Student: The target is Stf from bacteriophage lambda, side tail fibre-repeat-2: MATTVYKVLAQTGSSGSTGNGSATLTAVTNTNLYTVPSATSAILSTIIICNQASAAATYRIAIRPAGAAVATQHWIVYGATVAASDSTALTLGITLATTDVVTVYASAATMSFSLYGTELS
The starting design is a 68-residue minibinder: SRIPGLSEAQHERHVRIMLDALARMLAKRPSPGKRRRLIRLYRRALRRHYASPEHERRGEAEFERIVS

Here is the predicted structure of the unmutated complex.
Amino acid sequence: MATTVYKVLAQTGSSGSTGNGSATLTAVTNTNLYTVPSATSAILSTIIICNQASAAATYRIAIRPAGAAVATQHWIVYGATVAASDSTALTLGITLATTDVVTVYASAATMSFSLYGTELS
Amino acid sequence: SRIPGLSEAQHERHVRIMLDALARMLAKRPSPGKRRRLIRLYRRALRRHYASPEHERRGEAEFERIVS
């Protein structure tokens, strides 16, 4: 394997974001978490979804090939729940191409998303 | 082996996503060395997502078409 260390590729929450193409999270709004850089394939290992609210909240995750406008086939999670003050992890194990976009949606601004993986360029 | 926690439909969707991504990466005509690395990377990822032997047969056939 050319790369042996997985790292945080992107994170977003209501107070800010890090990662290529990421935007600060806005509730009830499709928010871009990560864009695969030019000339790169990205290995997406895990997304961790954290809900800091005292009430359950829901989330969606879309994978948009080459950043195409959101369409129904892009959603790989649509309305799954994270309990109050809890988190969940989704193991992906997928590899994406340059300019592909991971887009998230949170029902509450108190949610955050962390994407782990590595890049091959 | 299959990645735990994903339904059959999610596995099928992930395979479609990766085959399309590989096709787009190879269409950029990477160097021979990078091409070999991409093919190896995607094949490994795909094998974790085939939902059935029939799905594997179809997916591998499309993979071979893409890399030929």
How does it sit on the target?

Tutor: It uses two helices and a loop. On the binder's first helix, His14, Ile17 and Met18 lie against a nonpolar patch formed by target Ile63, Ile76 and Ile94, while Arg24 makes a salt bridge with target Asp100. On its second helix, Leu41, Tyr42 and His49 follow the target stretch from Leu92 to Leu96. Binder Ile3, in the loop, rests on target Thr91 and Gly93. All the structures and outcomes here are computed, with no binding measurements behind them.

Student: Each round edits the best design so far, the parent sequence. What happens with I17A?

Tutor: Predicted binding is weaker, so Ile17 stays. This first-helix residue rests against target Ile63, and the alanine variant has no reliable placement. A lone methyl group probably cannot fill the space that the branched isoleucine occupies.

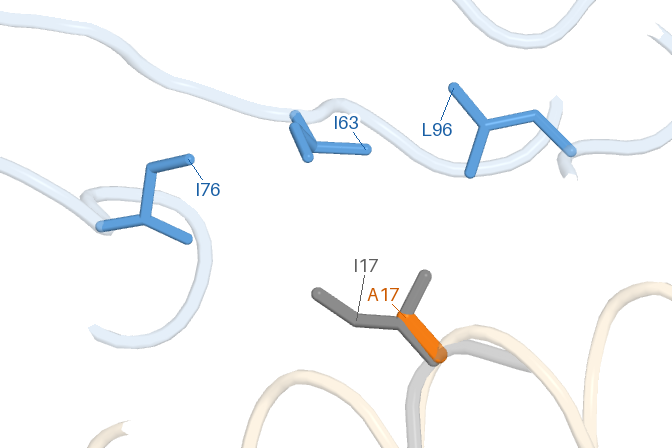
I17A laid onto the parent's pose, with the old side chain gray, the new one orange, and target Ile63, Ile76 and Leu96 blue. In every panel, a dashed line is a polar contact in that particular model; the text follows the consensus of the predictions, so the two can differ.

Student: What about Q10F, earlier in that helix?

Tutor: The replacement is computed to be unfavorable and is dropped. Binder Gln10 hydrogen-bonds to the backbone of target Ile76, which a phenylalanine side chain cannot do. The variant's position is uncertain, so it is unclear whether lost polarity or added bulk matters more.

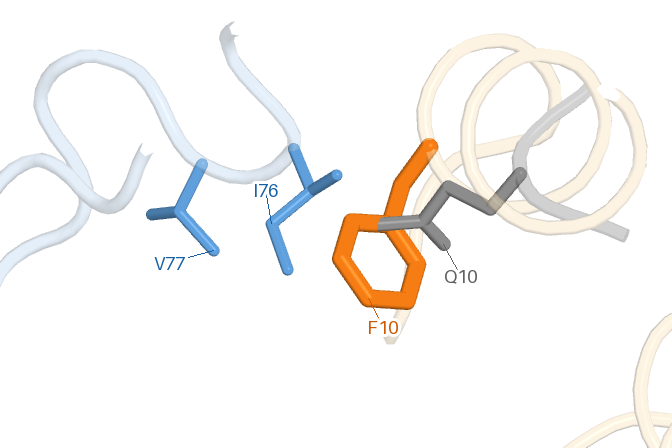
Q10F beside target Ile76 and Val77.

Student: And R37N, on the second helix?

Tutor: It is predicted to bind worse, leaving the starting design as the parent sequence. Binder Arg37 leans on target Leu120, and with asparagine no dependable arrangement emerges. Arginine has a long hydrocarbon stem beneath its charge, which may suit a leucine neighbor better than a short amide does.

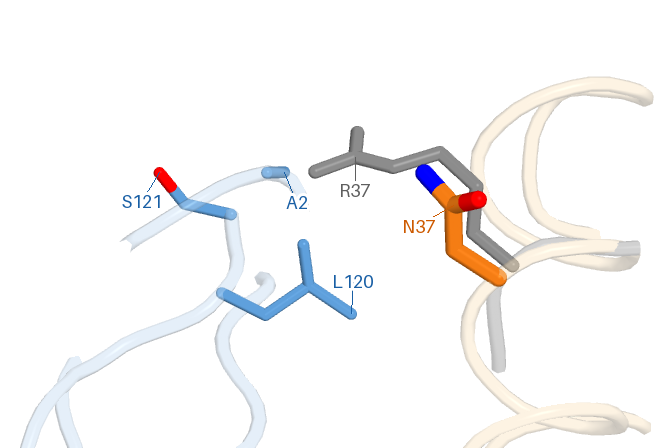
R37N superimposed on the parent's pose, near target Ala2, Leu120 and Ser121.

Student: The next round combines R13M and M25E, both on the first helix. How does it fare?

Tutor: It brings a large predicted gain, and both replacements enter the parent sequence. Binder Arg13 touches target Gln73 and hydrogen-bonds to its backbone, whereas Met13 lies against target Ile76, a natural partner for a flexible, nonpolar side chain. Binder Met25 contacts target Thr40, Ala97 and Thr98; Glu25 keeps only Ala97.

Elsewhere, binder Tyr42 gains a hydrogen bond to the backbone of target Ala97, binder Gln10 loses its bond to target Ile76, and binder Ala21 leaves target Leu96 and Ala97. The helices may be settling differently, but neither replacement can be credited alone.

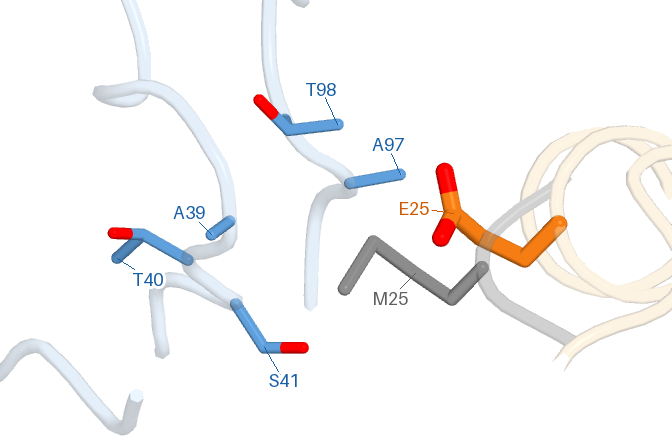
M25E with target Ala39, Thr40, Ser41, Ala97 and Thr98.

Student: What does R24Y do to this new parent?

Tutor: It is expected to reduce affinity sharply, so Arg24 remains. The arginine lies against target Pro65 and pairs with target Asp100. Tyrosine has no positive charge to offer that aspartate, which may explain why the variant cannot be placed with confidence.

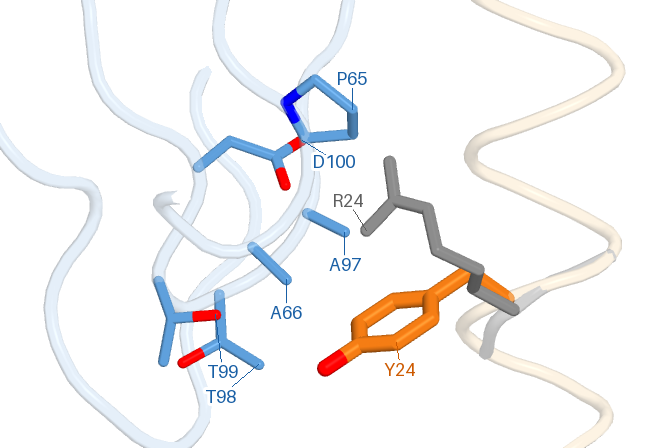
R24Y overlaid on the parent's pose, with target residues including Pro65, Ala66 and Asp100.

Student: How about Y42I, on the second helix?

Tutor: Predicted binding is much weaker, and the parent stands. Binder Tyr42 rests on target Thr95 while bonding to the backbone of Ala97. The isoleucine variant finds no convincing fit, plausibly because its shorter, branched side chain supplies neither a flat ring nor a hydroxyl.

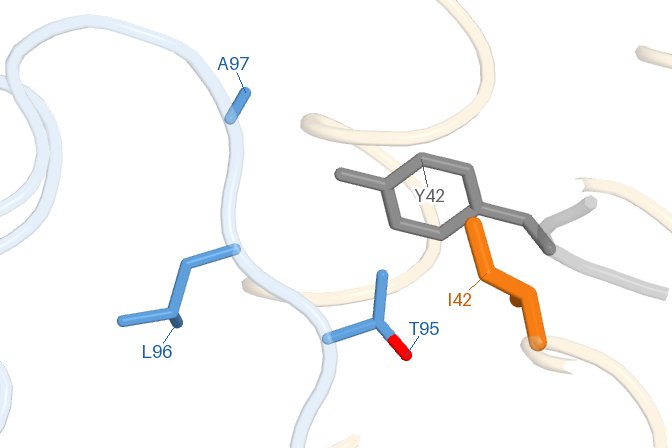
Y42I next to target Thr95, Leu96 and Ala97.

Student: What comes of E25W together with L41K?

Tutor: A large predicted loss, and neither is kept. In the parent, binder Glu25 touches target Ala97, and binder Leu41 sits against target Thr95 and Leu120. The variant's contacts are uncertain. Tryptophan could crowd the first site, and lysine could bring charge into the largely nonpolar second, but this round cannot separate their effects.

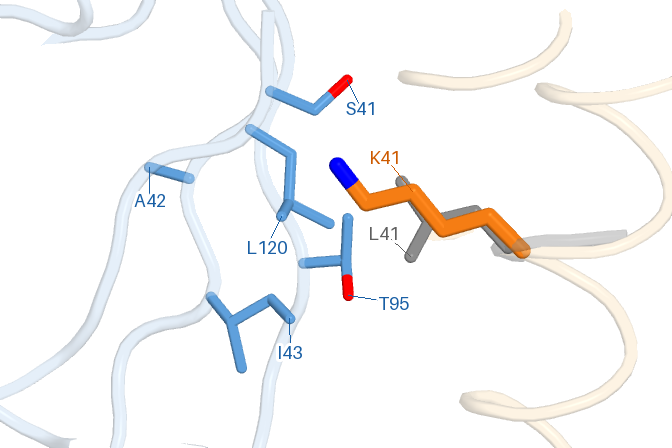
L41K laid onto the parent's pose, with target residues including Ile43, Thr95 and Leu120.

Student: And H49D, farther along the second helix?

Tutor: That is computed to be strongly unfavorable, so His49 is retained. The histidine hydrogen-bonds to the backbone of target Leu92 and Gly93 and lies against Gly93 and Ile94. No trustworthy pose emerges with aspartate. Being shorter, negative and normally unable to donate a hydrogen bond, it may be a poor partner for backbone carbonyls.

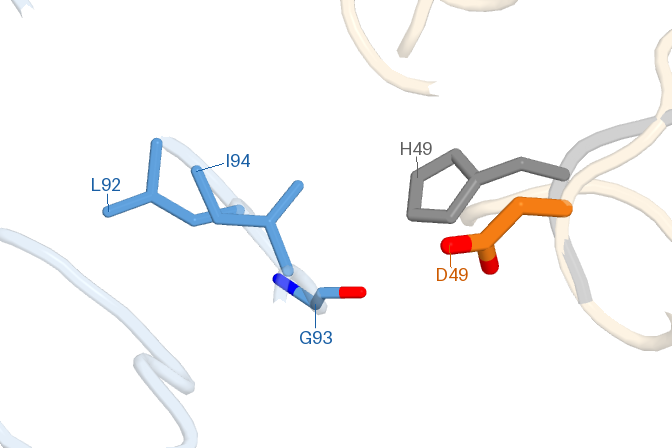
H49D superimposed on the parent's pose, beside target Leu92, Gly93 and Ile94.

Student: What happens with E25L alone?

Tutor: The variant is predicted to bind far worse and is set aside. Binder Glu25 contacts target Ala97, which might seem a good neighbor for leucine, yet the variant has no settled placement. That contact does not explain the result, although glutamate's charge or affinity for water may matter.

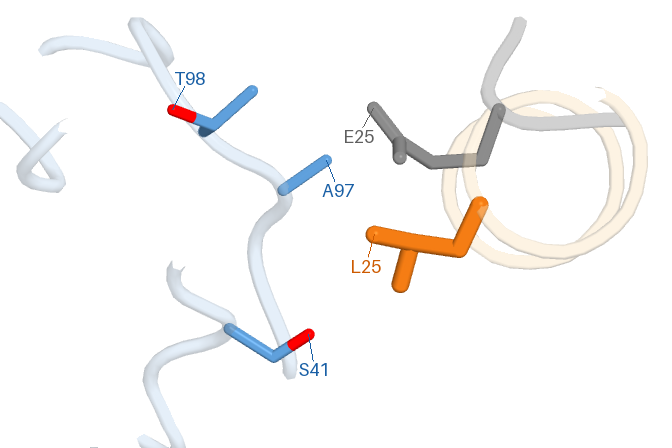
E25L near target Ser41, Ala97 and Thr98.

Student: How does Y42Q turn out?

Tutor: It is expected to reduce affinity greatly, and Tyr42 stays. Glutamine can form hydrogen bonds, but it may lack the reach and rigidity to cover target Thr95 while meeting the backbone of Ala97. As with isoleucine, the binder's position becomes uncertain.

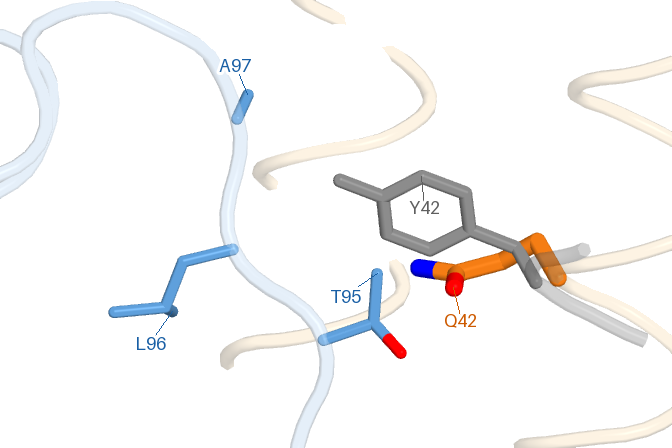
Y42Q overlaid on the parent's pose, with target Thr95, Leu96 and Ala97.

Student: And R24N, back on the first helix?

Tutor: Predicted binding is far weaker, so the parent is unchanged. Asparagine is short and neutral, and this variant has no reliable pose either. With both a ring and a small amide faring poorly, the likely need is arginine's combination of length alongside target Pro65 and charge opposite Asp100.

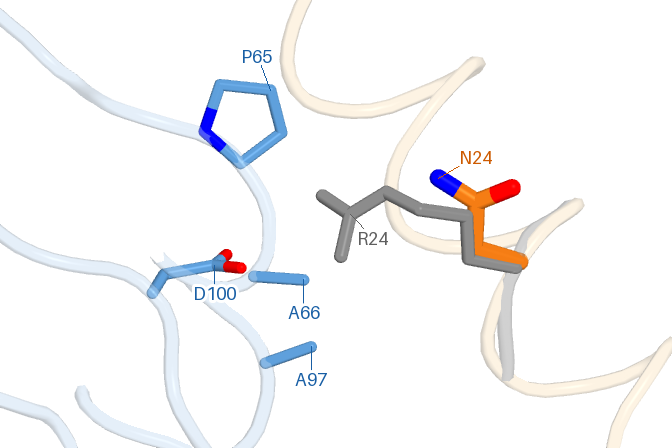
R24N laid onto the parent's pose, near target Pro65, Ala66, Ala97 and Asp100.

Student: What does E25T give?

Tutor: A predicted loss, so Glu25 is kept. Binder Thr25 only grazes target Ala97, and binder Tyr42 loses its hydrogen bond to that residue's backbone. Binder Ala21 and Leu41 regain contact with target Leu96 and Ile43, respectively, apparently without compensating. Position 25 may therefore influence how both helices sit.

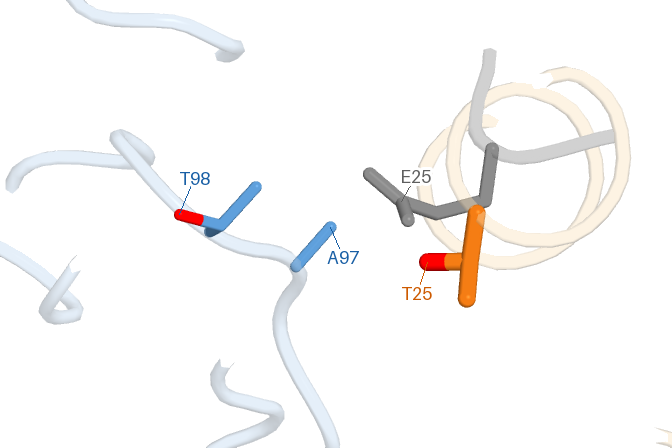
E25T beside target Ala97 and Thr98.

Student: What about L41H?

Tutor: It is computed to be highly unfavorable and is discarded. Binder Leu41 offers a nonpolar surface to target Thr95 and Leu120, while the histidine variant cannot be positioned reliably. A polar ring probably suits this patch poorly, a reading that also fits the earlier pair containing L41K.

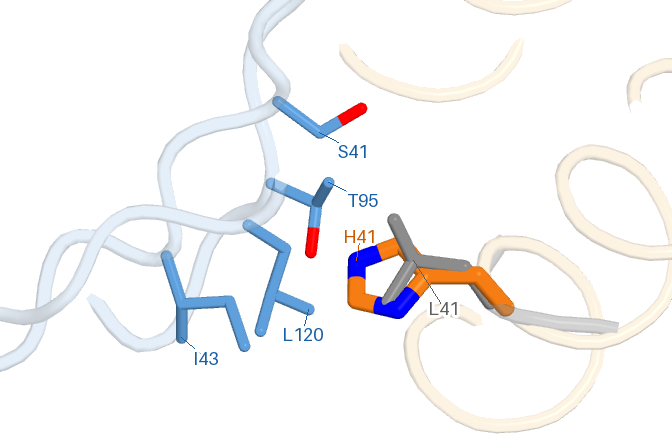
L41H superimposed on the parent's pose, with target Ser41, Ile43, Thr95 and Leu120.

Student: How does I3Y, in the binder's loop, fare?

Tutor: Predicted binding is much stronger, and Tyr3 joins the parent sequence. It touches target Thr91 and Gly93, just as isoleucine does, so the contact partners alone do not explain the gain. Glycine leaves the backbone exposed, and a broad ring may cover that flat surface better than a branched side chain.

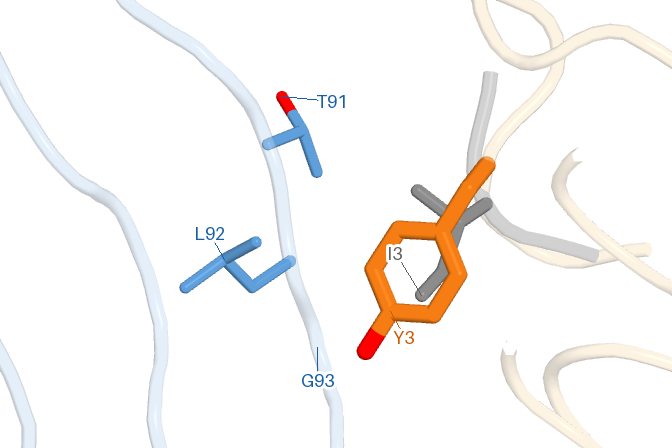
I3Y next to target Thr91, Leu92 and Gly93.

Student: What about Y42F with R48K, both on the second helix?

Tutor: The pair is predicted to bind worse, and neither is carried forward. Binder Phe42 still rests on target Thr95 but lacks the hydroxyl that bonds to the backbone of Ala97. Binder position 48 makes no lasting target contact as arginine or lysine. The missing bond is the likelier cause, though the paired change does not isolate it.

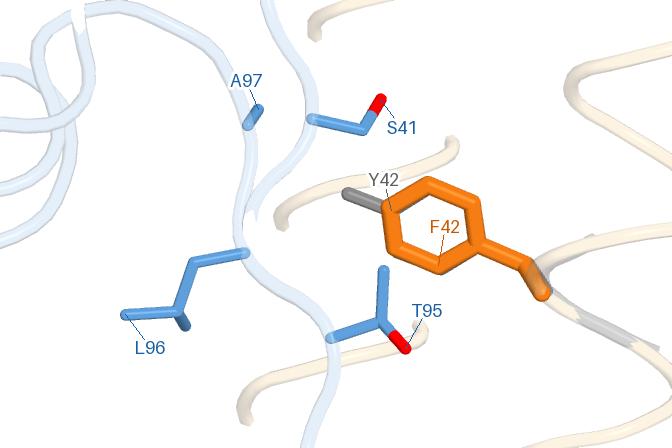
Y42F with target Ser41, Thr95, Leu96 and Ala97.

Student: And H14Y, on the first helix?

Tutor: This replacement is expected to enhance affinity, and it is kept. In the parent, binder His14 touches target Leu92 and Ile94 and hydrogen-bonds to the backbone of Leu92. Tyr14 retains both neighbors, adds target Ile76, and bonds to the backbone of Thr91 instead. Its larger ring probably fills more of the nonpolar patch while the hydroxyl still finds a polar partner.

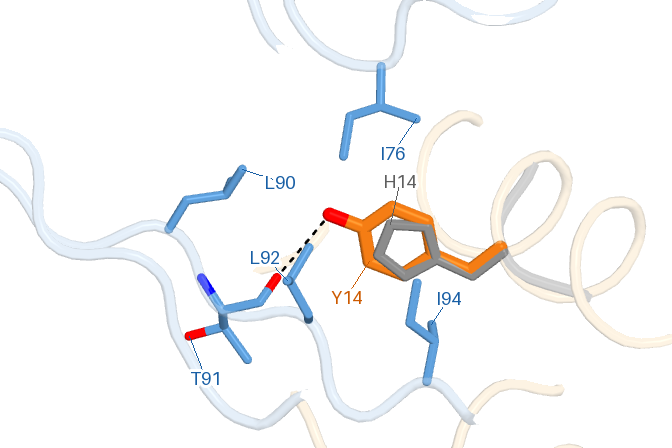
H14Y among target Ile76, Leu90, Thr91, Leu92 and Ile94.

Student: Which design comes out best overall?

Tutor: The one carrying I3Y, R13M, H14Y and M25E: SRYPGLSEAQHEMYVRIMLDALARELAKRPSPGKRRRLIRLYRRALRRHYASPEHERRGEAEFERIVS
It is predicted to bind far better than the starting design, and its interface is modelled with confidence.

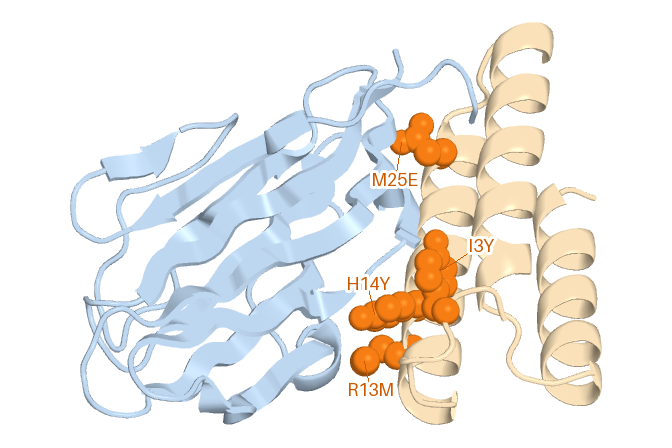
The whole final complex, with the target pale blue, the binder pale orange, and side chains that differ from the start as orange spheres.

Student: So what does this target want from a binder?

Tutor: The predictions favor nonpolar cover over its strands, combined with hydrogen bonds to its exposed backbone. The cover comes from binder Met13 on target Ile76, Ile17 on target Ile63, Met18 on target Ile94 and Thr95, and Leu41 on target Thr95 and Leu120. Of these, Met18 is never varied and Met13 is never tested alone.

Tyrosine is favored at binder position 3, over target Thr91 and Gly93, and at positions 14 and 42, where it both packs and bonds to backbone. Binder His49 supplies further backbone bonds. Position 24 appears to need a long, positive side chain facing target Asp100, while position 25 does better with glutamate than with leucine or threonine.

On the binder, the predictions argue against shrinking Ile17 or Arg37, putting phenylalanine at position 10, neutralizing Arg24, making position 41 polar, placing aspartate at position 49, or giving up the ring of Tyr42 and probably its hydroxyl too.